# Side-chain changes in a minibinder against a bacterial ABM domain-containing protein

The starting design was an 83-residue minibinder, modelled with an N-terminal loop and two helices lying against a bacterial ABM domain-containing protein.

Starting binder: MADFEFYLEEKSPDEFWFLLFQLIEFYRSISSPGDPSRAEREALADFIAEFARFLARNPEDRDRLESVVRRLKEEFGIDVRLD

Target: MKPHESSSSSSHPFRQPVFFLCKSGWPAQNPPQRERTEMELFIFARFHAQPGKENALRETLLEVHTPTRQEAGCLSDDVYHSVRDPQLFYIYSRWKDEAAFNTHVELPHTVRFVEQVEPLIDHLLEVTRAE

Modelled complex:
């Protein structure tokens, strides 16, 4: 098994992203708070599958997509699988506002997704942008 | 077989272009004060490159993509090969 440096070290974008989506959808950055909570929120996430877990990760990402897209605050949710590196998967999603995303993070399908994904990946990176 | 899977909705060519330009604007925004880590910038740049190569599968988009790729290099130093 590869080292879990991302999960257990102080540099932790990997452990955080779905969890960091919970936390970084919160204003840890320099936002004008009110306007950021009323602006559309964009999420870019990159998942790096453990070797041999690519199909399981693919299925897990596709499974969470359907209920996510049914959330009223989800404006788009796209899942991508890299041609160049079969271990790389991406989500790019767009949300009505920060509150909609914060709700998403607490929903049962999202919580289950986080639990299912953790053993399948060795690295997760997530970036948030408010418009 | 899809090498880049779009799981939900069939998208028009204009919608794919909109997404590419959104990703480029996303990349520009993380170069501002409050910048995320180098790893985050590189991951997004890699994704933009993959997305551009995916769009290049359509020969009708190739000329427009070559223009975009040139701008990505000039403005951000991002190298994309559309091979």
């Amino acid at each position: 098994m590869k080292p879990h440096e991302s999960s257990s070290s102080s540099s932790h974008p990997f452990r955080q992203p779905v969890f960091f989506l919970c936390k970084s959808g919160w204003p840890a950055q320099n936002p004008p708070q009110r306007e950021r909570t009323e602006m559309e929120l964009f999420i870019f996430a990159r998942f790096h599958a453990q070797p041999g877990k690519e199909n399981a990760l693919r299925e897990t990402l596709l499974e969470v997509h359907t209920p996510t897209r049914q959330e009223a605050g989800c404006l788009s949710d796209d899942v991508y699988h890299s041609v160049r590196d079969p271990q790389l998967f991406y989500i790019y999603s767009r949300w009505k506002d920060e509150a909609a995303f914060n709700t998403h993070v607490e929903l049962p399908h999202t919580v289950r997704f986080v639990e299912q994904v953790e053993p399948l990946i060795d690295h997760l990176l997530e970036v948030t942008r408010a418009e | 077989m899809a090498d880049f899977e779009f799981y939900l909705e069939e998208k028009s060519p204009d919608e794919f272009w909109f997404l590419l330009f959104q990703l480029i604007e996303f990349y520009r925004s993380i170069s501002s004060p409050g910048d995320p880590s180098r790893a985050e910038r590189e991951a997004l740049a890699d994704f933009i490159a993959e997305f551009a190569r995916f769009l290049a599968r359509n020969p009708e988009d190739r000329d427009r993509l070559e223009s975009v790729v040139r701008r990505l290099k000039e403005e951000f130093g991002i190298d994309v090969r559309l091979d």

In the binder's loop, F4 and F6 lay against target Y80, Y7 met target L62, and L8 met target H65. Binder E9 and K11 formed salt bridges with target R69 and D78, respectively. The helices covered the target's strands: L19, L23 and F26 of helix 1 gathered around target Y92, while A43, L44 and F47 of helix 2 rested on target F44.

All structures and effects described here came from comparing computed models, not from measurement.

## 1. Y7->L/F47->A

Predicted binding was weaker than for the starting design. In the loop, L7 traded the tyrosine's contact with target L62 for target R58, V79, H81 and F89, with a backbone hydrogen bond to V79. In helix 2, A47 still met target F44 and Y90 but no longer reached Y80. The binder shifted and lost its salt bridge to target R69. Removing a central aromatic ring may have outweighed the new loop contacts, although the two changes were not separated.

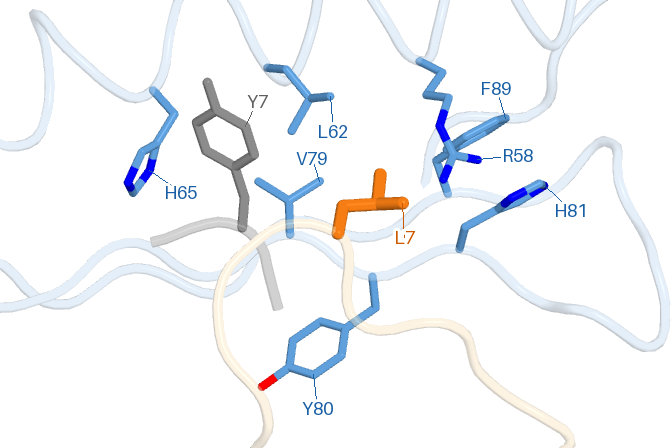
Binder Y7->L near target R58, L62, V79 and H81, with the old side chain in gray, the new one in orange and target residues in blue. Throughout, dashed lines are the polar contacts of just the one model drawn; the text follows the consensus of the predictions, so the two can differ.

## 2. F26->Y

Adding a hydroxyl to this helix 1 ring had a negative predicted effect. The phenylalanine had touched both the aromatic target residues F42, F44 and Y92 and the target strand from V127 to R129. Tyrosine kept only the strand, hydrogen-bonding to the backbone of target T128. Satisfying the hydroxyl probably drew the ring away from a more valuable hydrophobic site.

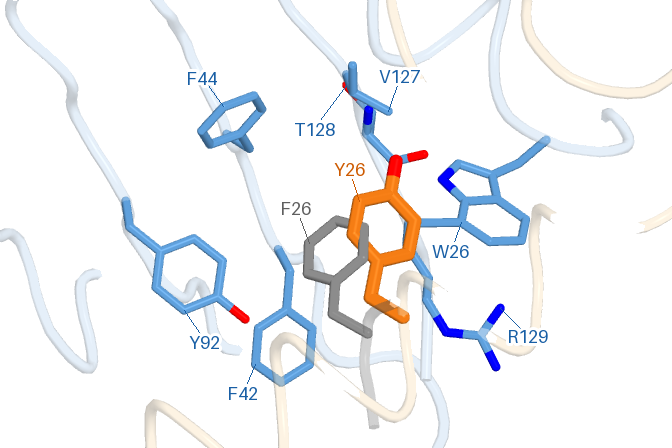
Binder F26->Y with target F42, F44, Y92 and V127 to R129.

## 3. L44->V/F47->A

This mutant was predicted to bind far more weakly than the starting design. Both original helix 2 residues had covered target F44, and F47 had also reached target Y80 and Y90. The mutant could not be placed reliably, so its contacts were unknown. Both mutants containing A47 had now lost ground, suggesting that this aromatic surface needs a large partner.

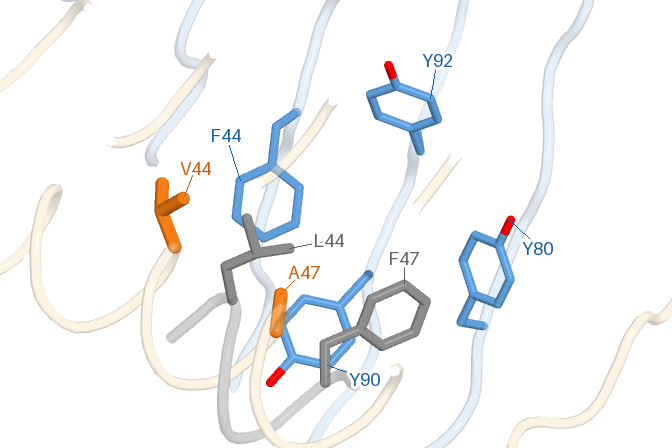
Binder L44->V/F47->A with target F44, Y80, Y90 and Y92.

## 4. E25->I/G34->A

The predicted effect was negative. In helix 1, E25 had grazed target R129, whereas I25 lay against target A28. Binder loop position 34 made no lasting contact as either residue. Elsewhere, binder F76 gained target W26 and binder F26 lost target F42. Losing a negative charge near an arginine, or a flexible glycine, could have mattered, but the contacts did not settle the cause.

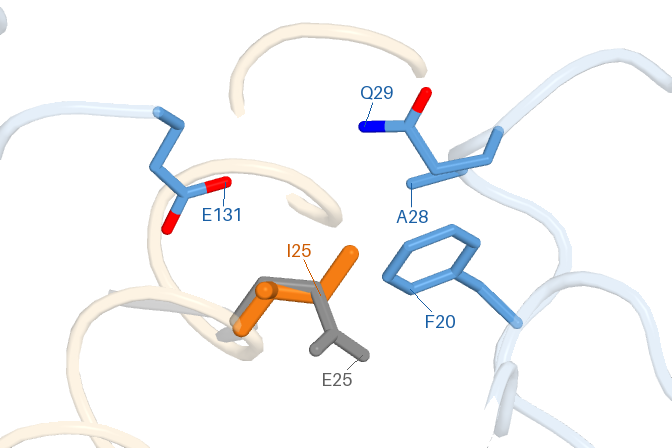
Binder E25->I near target A28 and Q29, with the old binder laid onto the new pose.

## 5. Y7->T/I30->S

These two smaller, polar side chains weakened predicted binding. T7 gave up the tyrosine's contact with target L62 and only brushed target V79. In helix 1, I30 had been at the margin of target V127, and S30 was similarly peripheral to target R129. Reduced hydrophobic surface was a plausible cost, and new contacts from binder E75 and F76 to target W26 did not compensate.

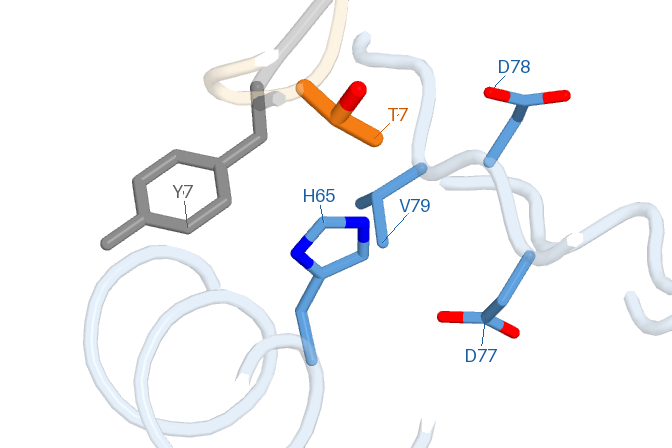
Binder Y7->T near target H65, D78 and V79, with the old binder laid onto the new pose.

## 6. F4->W/S29->Y

Predicted binding was much weaker than for the starting design. W4 met the same target residues as the phenylalanine (Y80, H81, S82 and Y90), so the larger ring found no new partner. In helix 1, Y29 lost the serine's faint contact with target R129. The binder moved, separating its F26 from target V127 and its E40 from target L125 and V127. Added bulk at either position may have unseated the helices.

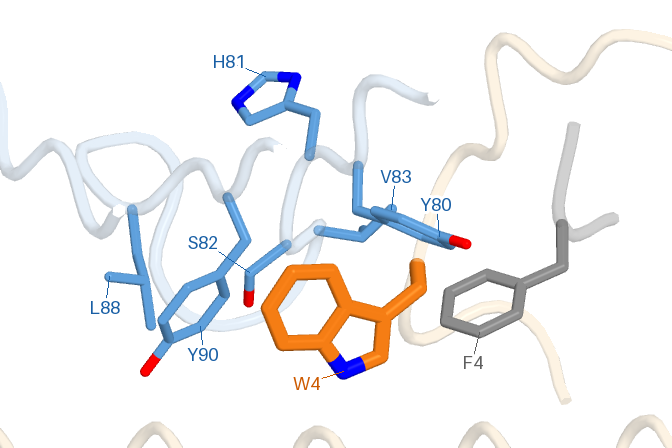
Binder F4->W with target Y80, H81, S82 and Y90, with the old binder superposed on the new pose.

## 7. E5->L/Y7->L

The predicted effect was positive, and this mutant replaced the starting design as the best design so far. E5 had only skimmed target R58 and V79 to H81, whereas L5 settled against target Y80. L7 lost the tyrosine's contact with target L62 and scarcely reached target V79. Leucine suits an aromatic face better than a carboxylate does, making position 5 the likelier source of the gain, though neither change was tested alone.

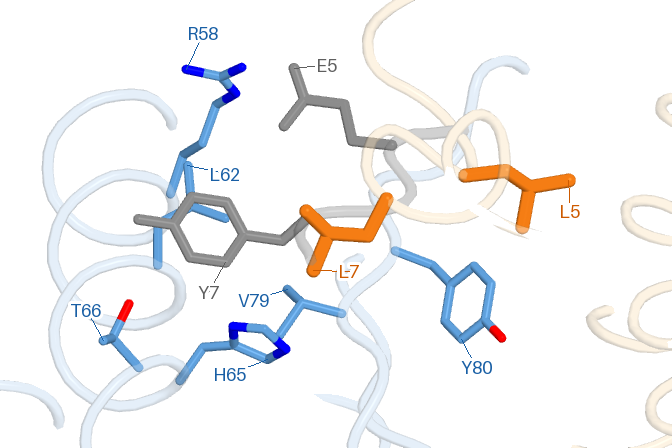
Binder E5->L/Y7->L with target R58, L62, V79 and Y80.

## 8. F6->L/E50->D

Added to mutant 7, this pair gave weaker predicted binding. F6 had made only marginal contact with target R58 and V79 in that design. L6 nestled among target R58, V79, Y80, H81 and F89, forming a backbone hydrogen bond with V79. In helix 2, D50 kept the hydrogen bond to target S82 and gained a salt bridge with target R84, but lost the glutamate's hydrogen bond to the backbone of target V83. Binder F4 also lost target H81 and S82, and binder S29 its hydrogen bond to target R129.

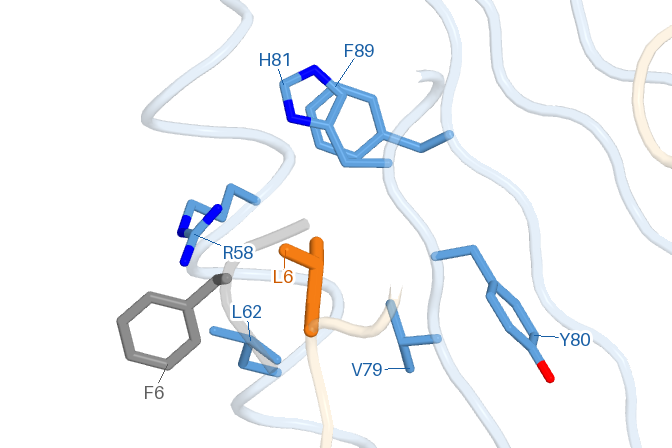
Binder F6->L with target R58, V79, Y80, H81 and F89.

## 9. Q22->T/L23->F

This helix 1 mutant was predicted to bind more weakly than mutant 7. Both positions still touched target Y92, but the shorter T22 lacked the glutamine's hydrogen bond to it. As the binder shifted, its L19 left target Y92 and its F26 left target V127. The reshaped pair may have fitted less well around the tyrosine, displacing its neighbours.

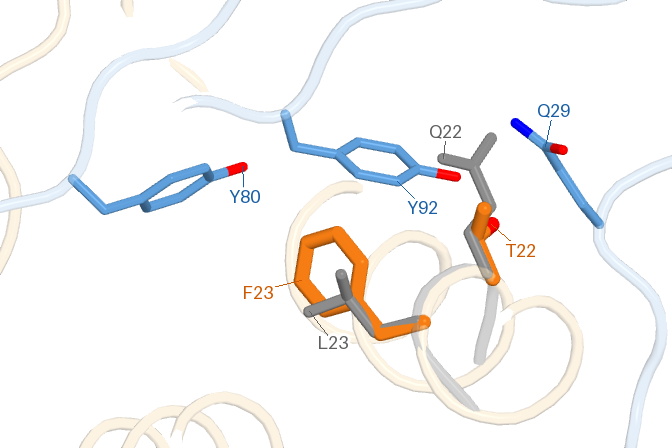
Binder Q22->T/L23->F with target Q29, Y80 and Y92, with the old binder laid onto the new pose.

## 10. L44->V

Predicted binding was essentially unchanged, and mutant 7 remained the best design so far. Valine rested on target F44 as leucine had, so a smaller aliphatic group appeared sufficient. This tolerance pointed to F47->A as the main liability in mutant 3.

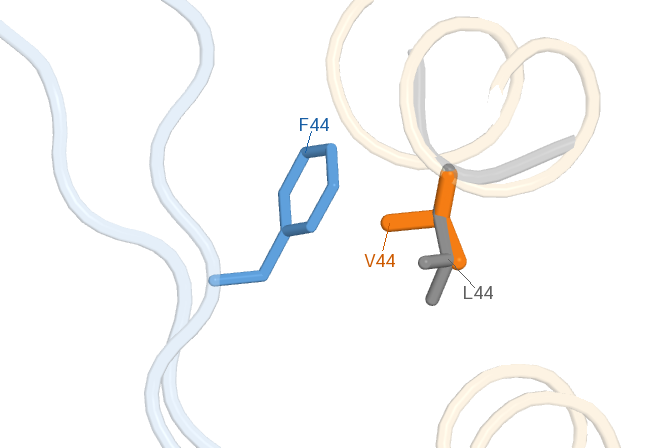
Binder L44->V beside target F44, with the old binder superposed on the new pose.

## 11. L7->Q/L23->W

The predicted effect was strongly negative. L7 had made only glancing contact with target V79, while L23 had sat against target Y92. No dependable arrangement emerged for the mutant. Together with mutant 9, this hinted that binder position 23 has little room for an aromatic ring, although the polar Q7 could also have contributed.

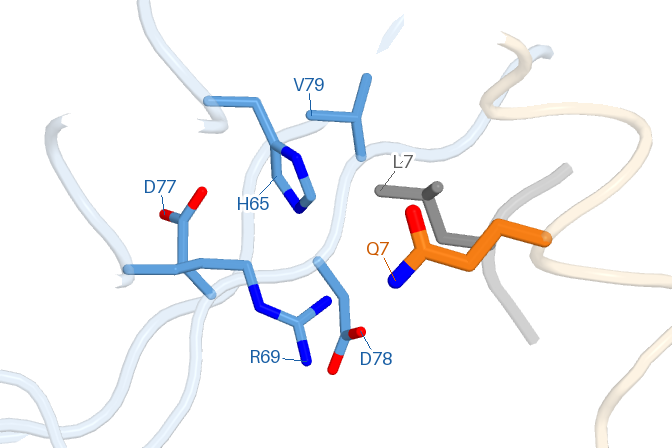
Binder L7->Q near target H65, R69, D78 and V79.

## 12. F6->L

With this change alone, predicted binding was stronger than for mutant 7, making it the best design so far. Where phenylalanine had merely grazed target R58 and V79, leucine fitted against target R58, L62, V79, Y80 and H81 and made a backbone hydrogen bond with V79. The smaller side chain probably let the loop approach the target strand closely enough to pair with it. That apparently outweighed the loss of binder F4 packing against target H81 and S82, and of the hydrogen bond from binder Q22 to target Y92. The comparison also implicated E50->D in mutant 8, perhaps because aspartate is too short to reach the backbone of target V83.

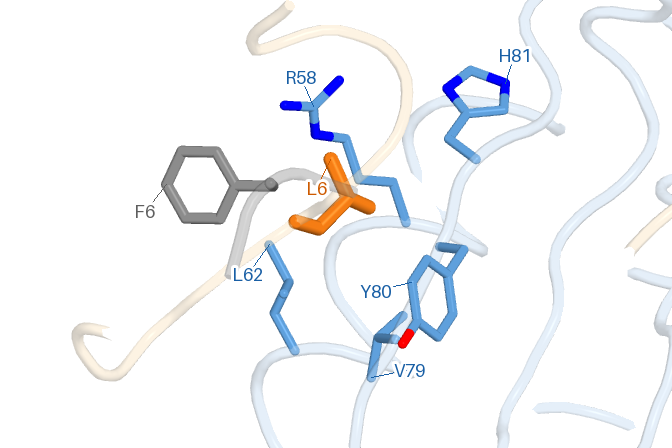
Binder F6->L with target R58, L62, V79, Y80 and H81.

## 13. E9->R

Reversing this loop charge made predicted binding far weaker than for mutant 12. E9 had formed a salt bridge with target R69, and arginine would be expected to turn that attraction into repulsion. The mutant's placement was too uncertain to assign new contacts.

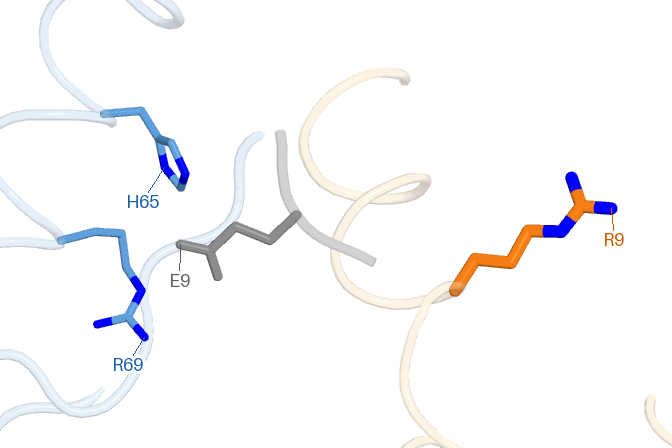
Binder E9->R near target H65 and R69, with the mutant laid onto the earlier design's pose.

## 14. E9->R/L44->V

This combination was predicted to bind more weakly than mutant 12. R9 found no stable partner in place of the salt bridge to target R69, while V44 stayed on target F44. The binder shifted, and its L8, L19 and F26 lost target L62, Y92 and T128, respectively. The single changes implicated the charge reversal, but the contacts did not explain why the penalty was smaller here than for E9->R alone.

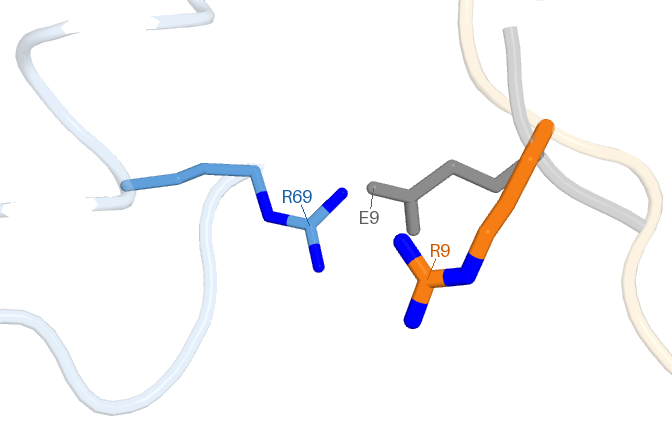
Binder E9->R beside target R69, with the old binder laid onto the new pose.

## 15. L8->N

Relative to mutant 12, the predicted effect was negative. L8 had covered L62 and H65 on the target helix, whereas the polar asparagine made no persistent contact. Binder L6 also lost target R58 and H81 and its backbone hydrogen bond with target V79, suggesting that L8 helped anchor the neighbouring stretch of loop.

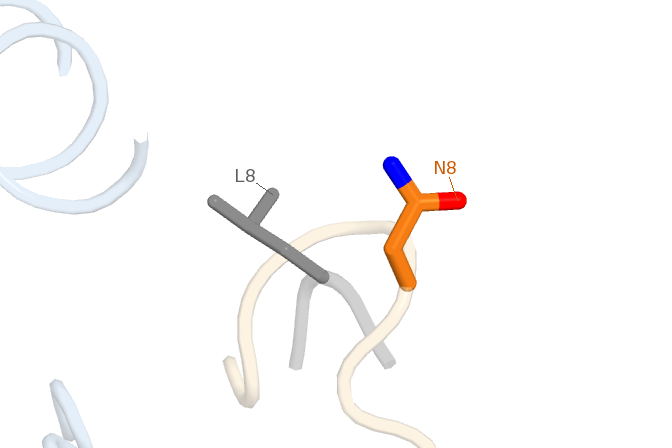
Binder L8->N, with the old binder laid onto the new pose and no target residue near enough to be drawn.

## 16. A49->R

Arginine at this helix 2 position weakened predicted binding relative to mutant 12. Neither side chain engaged the target consistently, yet the binder shifted. Its loop slipped by a residue, with L7 taking over from L6 the backbone hydrogen bond to target V79. Local contacts offered no explanation for this distant effect.

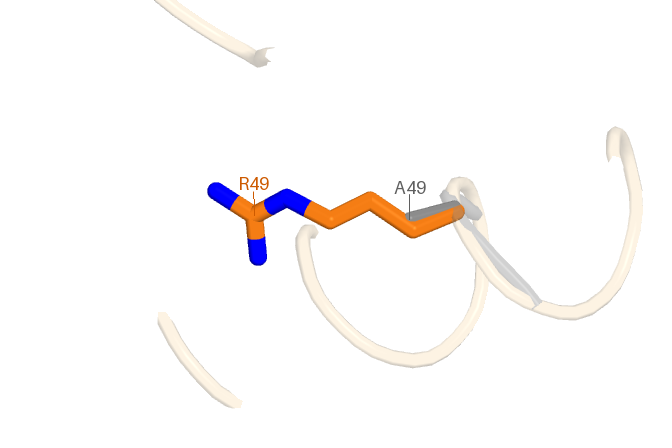
Binder A49->R, with the old binder superposed on the new pose and no target residue within drawing distance.

## The final design and what the target favors

The best design overall was mutant 12, which carried E5->L/F6->L/Y7->L. Its interface was modelled with confidence, and it was predicted to bind more tightly than the starting design.

Final binder: MADFLLLLEEKSPDEFWFLLFQLIEFYRSISSPGDPSRAEREALADFIAEFARFLARNPEDRDRLESVVRRLKEEFGIDVRLD

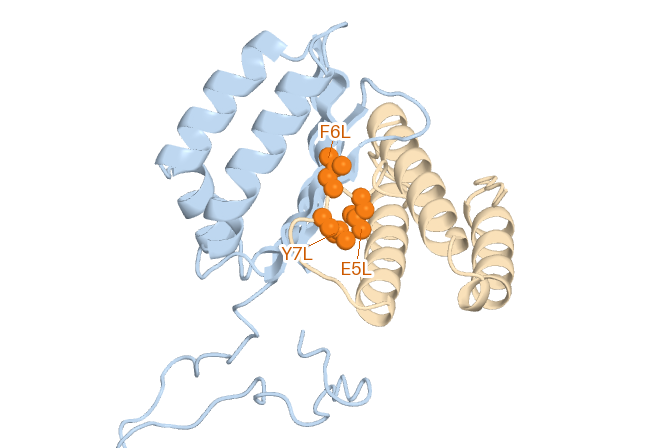
The final complex, with the target in pale blue, the binder in pale orange and the side chains of E5->L/F6->L/Y7->L as orange spheres.

The predictions favored a leucine-rich binder loop running along target V79 to H81, with backbone hydrogen bonds from binder positions 4 and 6. Binder L5 covered target Y80, L6 fitted between the target's strand and helix, and L8 lay on target L62 and H65. An acidic residue was favored at binder position 9, opposite target R69.

On the binder's helices, the predictions favored phenylalanine at position 26, against target F42, F44 and Y92, and probably at position 47, against target F44, Y80 and Y90. Binder position 44 accepted leucine or valine, while position 50 preferred glutamate to aspartate beside target S82 and V83.

The models argued against arginine at binder position 9 or 49, asparagine at 8 and tyrosine at 26. Paired changes also cautioned, less firmly, against alanine at 47 and bulkier aromatic residues at 4, 23 or 29.